Client: The target is serine and arginine rich splicing factor 11 from Euteleosteomorpha, possibly a single domain: MNCTTNVVQVTNVSPSTTSEQMRMLFGFLGTIEELKLFPPDESPLPVTSRVCFVKFQESESVGVSQHLTNTVFVDRALIVVPFAEEGKSRAPSLMAESGPLPANRGL

The starting nanobody is: QVQLQESGGGLVQAGGSLRLSCAASGTLSSSNAMGWYRQAPGKEREFVATILYDGTTAYADSVKGRFTISRDNAKNTVYLQMNSLKPEDTAVYYCAVGEIRRGSPSGVVKYWGQGTQVTVSS

Co-folded model of the target and the binder:
């Protein structure tokens, strides 16, 4: 299967993990163009896990990110797999990520 | 607390080579990534290369095939071998280290070096 993508799907994410924590983790692996965490940071939903999608500028970052599979982050091991973007998918709004910008955010 | 010390920058002619080193002092967990970023005057800092503890690497497209990142886990040191240098590679190069820490508020701790200047003359 020859599928080229710049997006990873990250599952088994702790329900206490925030989008900023995910951005800090995956930002070491390449340049993040978009990051979406479901449910969003401020959601009151009682979930047992979250799902995160990370789009990189560099396609090599997809391969590197998969090495985080089985790495414990926060309280459980992540599962990281490539995700093929579909034409009908809409990116959720990023307005829910209105937090302070730390100094070295431009990794 | 971890401190990063870059070395190996300088002035070099186009087509030449330089090797950057960055040593981390202090205690790092085994769940870390080391990398290099660069910033040219008037431009945003950009990703150059990263290397995971297990040796897995990724490169920016602009340096692929010319730059090689490597690490020595016993010395907590990351290297960037820069070959076939071009004037466009002129920038301050920053070492960065990220590690996963369970129980920390962010889950990740980030460290940055002070930067080392690389100047490639034509």
């Amino acid at each position: 299967m020859n599928c080229t993508t710049n997006v990873v799907q990250v599952t088994n994410v702790s329900p206490s993990t925030t989008s900023e924590q995910m951005r800090m983790l995956f930002g070491f692996l390449g340049t993040i163009e978009e990051l979406k965490l479901f449910p969003p940071d401020e959601s009151p939903l009682p979930v047992t896990s979250r799902v995160c999608f990370v789009k990189f500028q560099e396609s090599e970052s997809v391969g590197v990110s998969q090495h985080l599979t089985n790495t414990v982050f926060v309280d459980r091991a992540l599962i990281v797999v490539p995700f093929a973007e579909e034409g009908k998918s809409r990116a959720p709004s990023l307005m829910a990520e209105s937090g302070p910008l730390p100094a070295n955010r431009g990794l | 607390q971890v401190q990063l010390q870059e070395s190996g920058g300088g002035l070099v002619q186009a087509g030449g080579s330089l090797r950057l080193s960055c040593a981390a002092s202090g205690t790092l967990s085994s769940s870390n990534a080391m990398g290099w970023y660069r910033q040219a005057p008037g431009k945003e800092r950009e990703f150059v290369a990263t290397i995971l503890y297990d040796g897995t690497t990724a490169y920016a497209d602009s340096v692929k095939g010319r730059f090689t990142i490597s690490r020595d886990n016993a010395k907590n040191t990351v290297y960037l071998q820069m070959n076939s240098l071009k004037p466009e590679d002129t920038a301050v190069y920053y070492c960065a280290v990220g590690e996963i820490r369970r129980g920390s508020p962010s889950g990740v701790v980030k460290y940055w070096g002070q930067g080392t200047q690389v100047t490639v003359s034509s």

Where is the site?

Consultant: It spans the target's helical residues from Q21 to L29 and E60 to L68, strand residues T71 to F73, and adjoining loops. Numbering is sequential along each chain. All structures and outcomes here are a model's predictions, plausible but untested by experiment.

Client: What does G98L do in the binder's CDR3?

Consultant: Predicted binding is much weaker. G98 only grazes target F28, and with leucine the nanobody cannot be placed reliably, so contacts do not explain the loss.

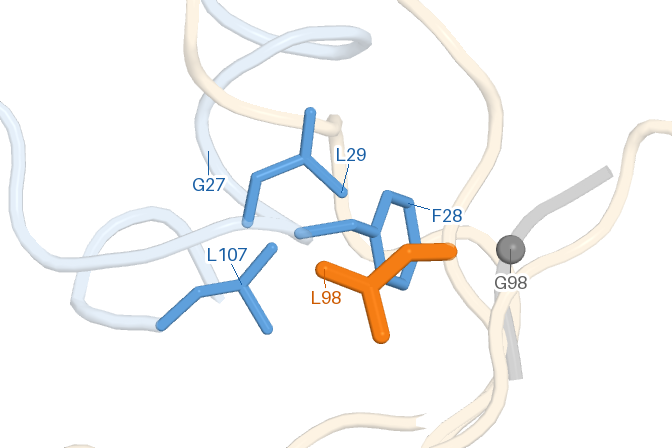
G98L overlaid on the earlier pose near target F28 and L29, with the old residue gray, the new orange and the target blue. Each close-up shows one of several predicted models, with close polar atoms joined by dashes; the text counts only contacts that most of the models share.

Client: And A58K, in CDR2?

Consultant: It scores far below the start. A58 rests against target E60 and V64. Lysine could in principle pair with E60, but no dependable pose emerges; perhaps it is too long for this space.

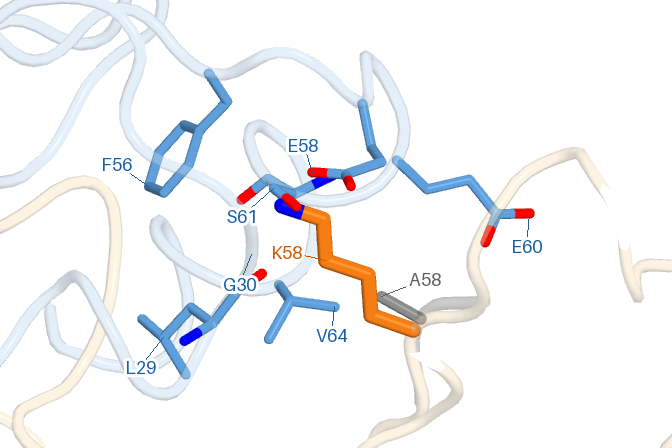
A58K overlaid on the earlier pose near target E60 and V64.

Client: What about L28I/G98L?

Consultant: Predicted binding is greatly reduced. Binder L28, in CDR1, has no lasting target contact, and changing it alongside G98L still leaves the complex uncertain.

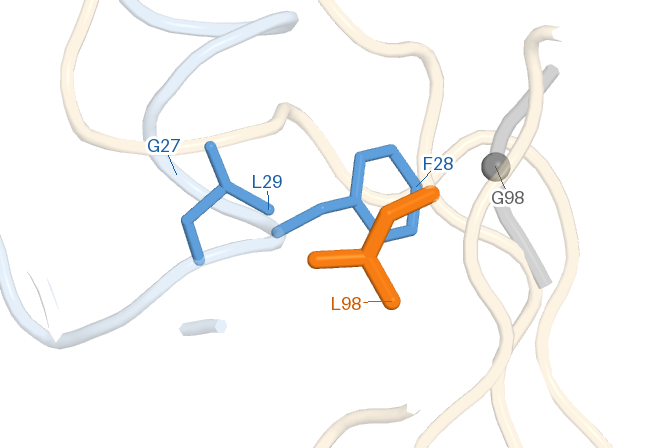
G98L overlaid on the earlier pose near target G27, F28 and L29.

Client: How does A58R/G107A fare?

Consultant: It is expected to reduce affinity sharply. Another long, positive side chain replaces the alanine beside target E60, while CDR3 loses a flexible glycine that skims target Q21 and F73. Without a reliable pose, either could be responsible.

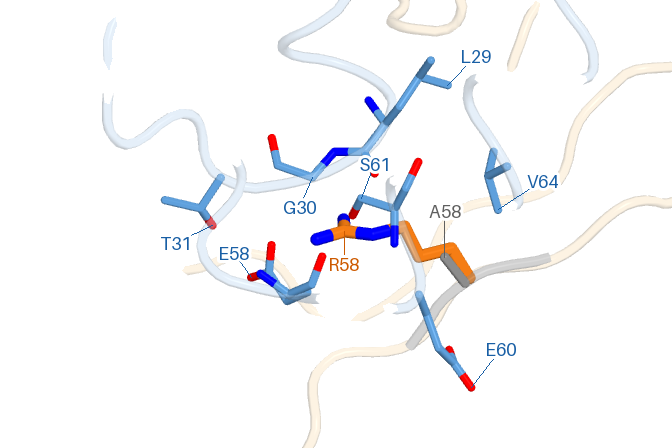
A58R overlaid on the earlier pose near target E58, E60 and V64.

Client: And D54E/I100S/G107E?

Consultant: This design scores far below the start. Originally, D54 hydrogen-bonds to target H67 and I100 lies against target L25 and F73. Serine would offer less hydrophobic surface, but the new contacts are uncertain and the changes cannot be separated.

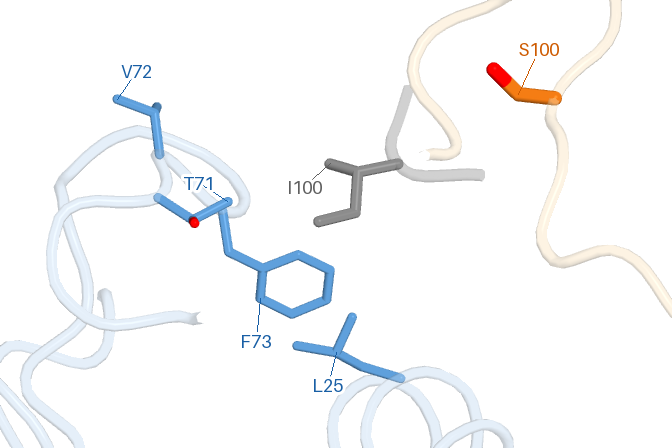
I100S overlaid on the earlier pose near target L25 and F73.

Client: What happens with T50Y?

Consultant: Predicted binding is far weaker. T50, in CDR2, hydrogen-bonds to the backbone of target F28 and touches L29. A bulky ring probably cannot preserve that close fit, though there is no trustworthy pose to check.

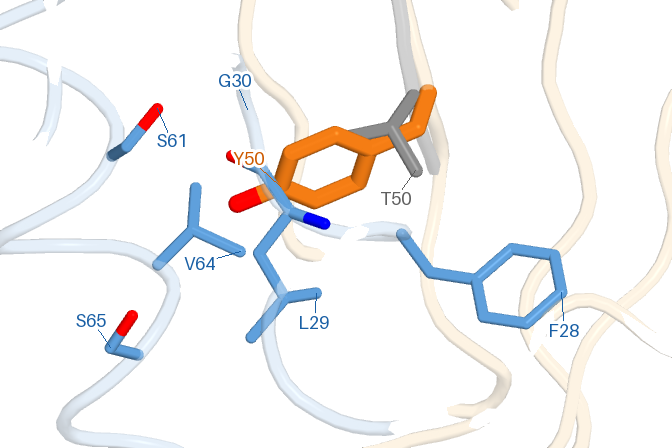
T50Y overlaid on the earlier pose near target F28 and L29.

Client: And A33Y, in CDR1?

Consultant: Expected affinity falls steeply. A33 just reaches target F28, and the tyrosine design finds no convincing placement, possibly through crowding.

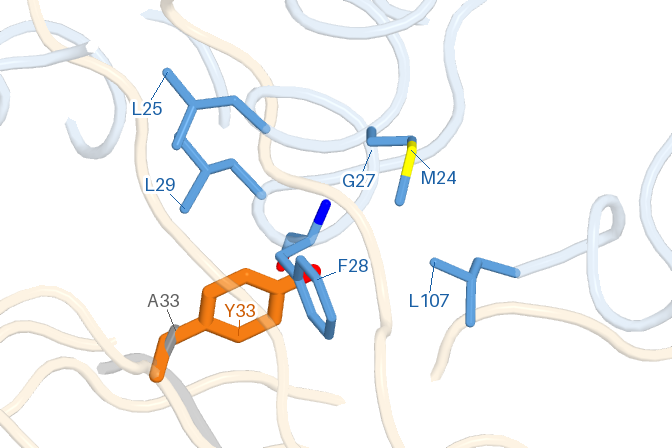
A33Y overlaid on the earlier pose near target L25 and F28.

Client: What about A58V?

Consultant: Predicted binding is much stronger, making this the current lead. Where alanine meets target E60 and V64, valine meets L29, E60 and S61. Its compact, nonpolar branch may fill the space between the helices better than lysine or arginine. The gain comes despite lost contacts from binder T50, D54 and S106 to target L29, H67 and M24, respectively.

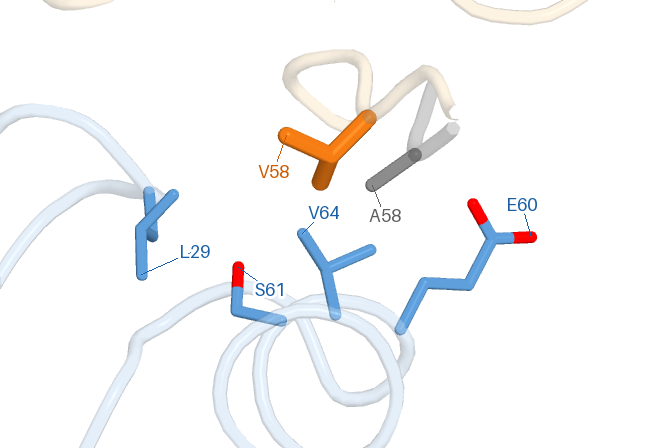
A58V with target L29, E60, S61 and V64.

Client: What if G98L/V109R is added to that?

Consultant: Predicted binding is improved, and both changes join the current lead. Unlike glycine, L98 nestles against target L25, F28 and L107. Binder A33 and Y37 also gain packing with target F28, and binder F47 with target L29. Position 109 makes no stable contact before or after. Leucine suits this greasy patch, and V58 may now support a pose that accommodates it, but R109 could contribute too.

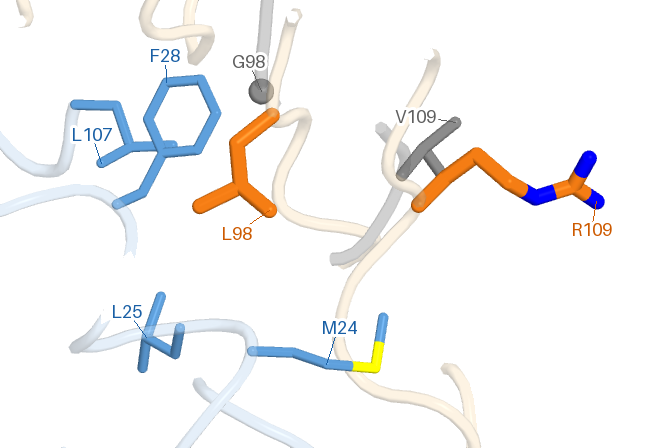
G98L/V109R with target M24, L25, F28 and L107.

Client: And S106I/V108S/K110R?

Consultant: This is expected to enhance affinity, and becomes the current lead. R110 lies against target M24 and F28, where lysine reaches only F28, and binder L98 gains M24 too. Position 106 keeps its backbone hydrogen bond to target Q21, while S108 largely gives up valine's packing with target M24 and F73. Arginine's broad, flat tip may suit this surface, although no change is tested alone.

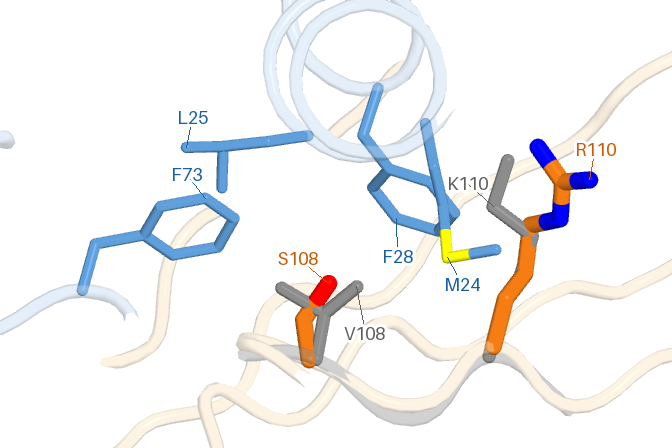
V108S/K110R with target M24, L25, F28 and F73.

Client: What does S104M do?

Consultant: It scores far below the current lead. Either residue only brushes target V74, but binder I106 loses its backbone hydrogen bond to target Q21. Methionine may shift the loop without adding useful packing.

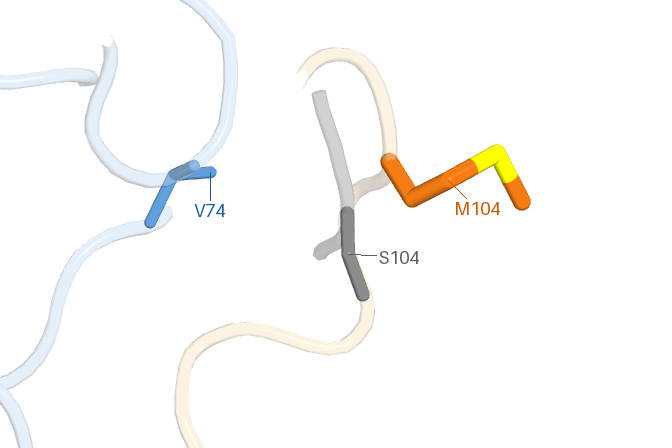
S104M with target V74.

Client: And D54T/I106Q?

Consultant: Predicted binding is greatly reduced. T54 loses aspartate's faint contact with target H67, Q106 lacks the backbone bond to target Q21, and binder Y37 stops packing against target F28. A side chain can apparently affect a backbone bond, perhaps through loop shape, though either change may cause the drop.

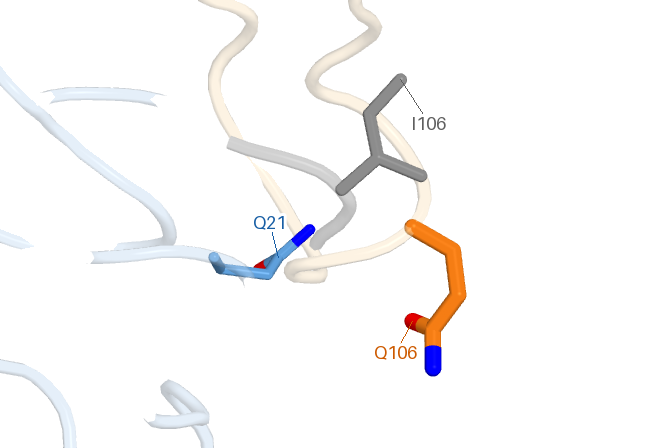
I106Q with target Q21.

Client: How about S104A/S108A?

Consultant: Predicted binding is weaker. Like the serines, A104 merely skims target V74, and A108 target M24 and F73. However, binder P105 loses its backbone bond to target Q21, suggesting that a serine hydroxyl helps shape the loop.

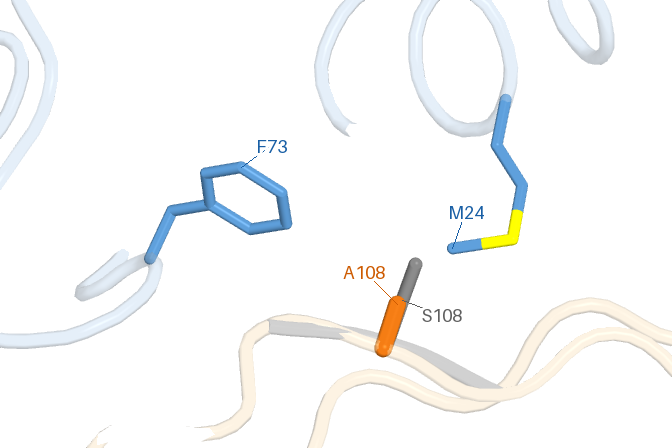
S108A with target M24 and F73.

Client: And V58A/R102S/S108A?

Consultant: Predicted binding is essentially unchanged, so the current lead stays. There, V58 touches target L29, E60, S61 and V64; alanine keeps only E60. Meanwhile, S102 packs against target V72, which arginine hardly reaches, and A108 stays peripheral. Binder Y59 gains a backbone bond to target E60, and T50 shifts its packing from target F28 to L29. These gains may offset losing valine.

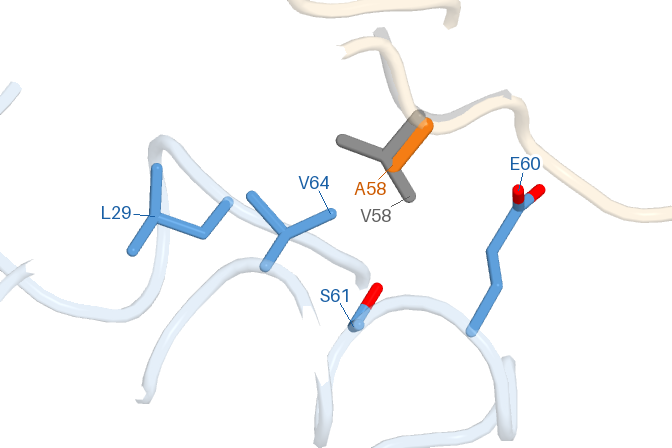
V58A with target L29, E60, S61 and V64.

Client: What about A96T/R102D/R110M?

Consultant: It is expected to reduce affinity considerably. T96 retains contact with target F28, M110 with target M24 and F28, and D102 only grazes the target strand. The losses lie elsewhere: binder Y37 with target F28, L98 with target M24, and P105's bond to target Q21. Keeping local contacts may still disturb neighbors.

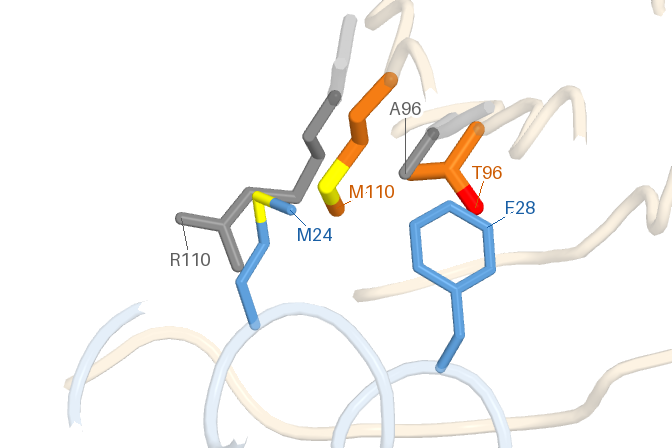
A96T/R110M with target M24 and F28.

Client: And V58I/G103P?

Consultant: It scores far below the current lead. I58 keeps target L29, E60 and V64 but loses S61, while P103 brushes target V74 and no longer V72. Binder A33, L52 and P105 lose their contacts with target F28, V64 and Q21, respectively. Isoleucine's extra bulk or proline's rigidity could be the cause.

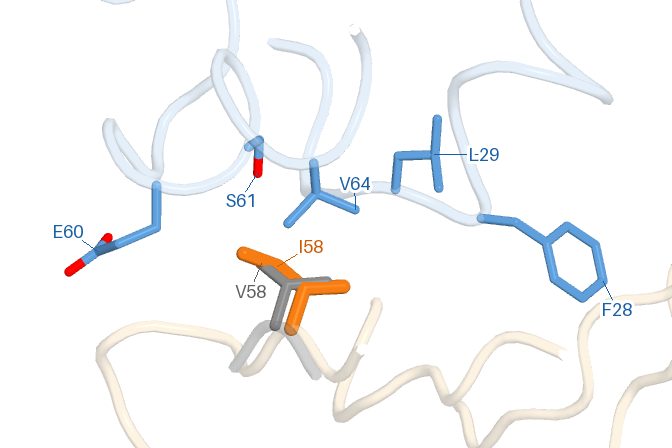
V58I with target L29, E60, S61 and V64.

Client: Which design is best overall?

Consultant: The one carrying A58V/G98L/S106I/V108S/V109R/K110R, with far stronger predicted binding than the start: QVQLQESGGGLVQAGGSLRLSCAASGTLSSSNAMGWYRQAPGKEREFVATILYDGTTVYADSVKGRFTISRDNAKNTVYLQMNSLKPEDTAVYYCAVLEIRRGSPIGSRRYWGQGTQVTVSS

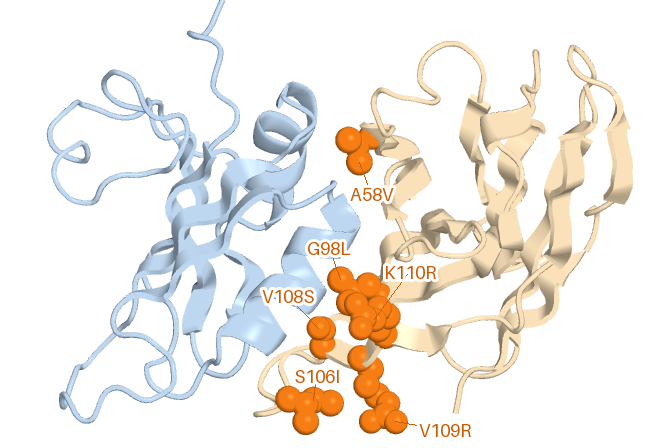
The final complex, with the target pale blue, the binder pale orange and changed side chains as orange spheres.

Client: So what does this target want from a binder?

Consultant: The predictions favor covering target M24, L25 and F28 with nonpolar L98 and I100 and the long R110, with small A33 and A96 and aromatic Y37 around F28. They favor compact valine at binder 58, the only gain shown by a single change; L98 appears helpful only alongside V58 and R109. Binder F47 covers target L29, while L52 and T56 cover target V64 and H67.

The favored polar links run from binder T50 and Y37 to the target backbone, from K64 to target E60 as a salt bridge, and from the backbone of 105 and 106 to target Q21. Every design that loses one of those Q21 bonds scores lower, so changes near the CDR3 tip need care. The predictions also argue against tyrosine at binder 33 or 50 and long, positive residues at 58, at least in the starting design, and against methionine at 104.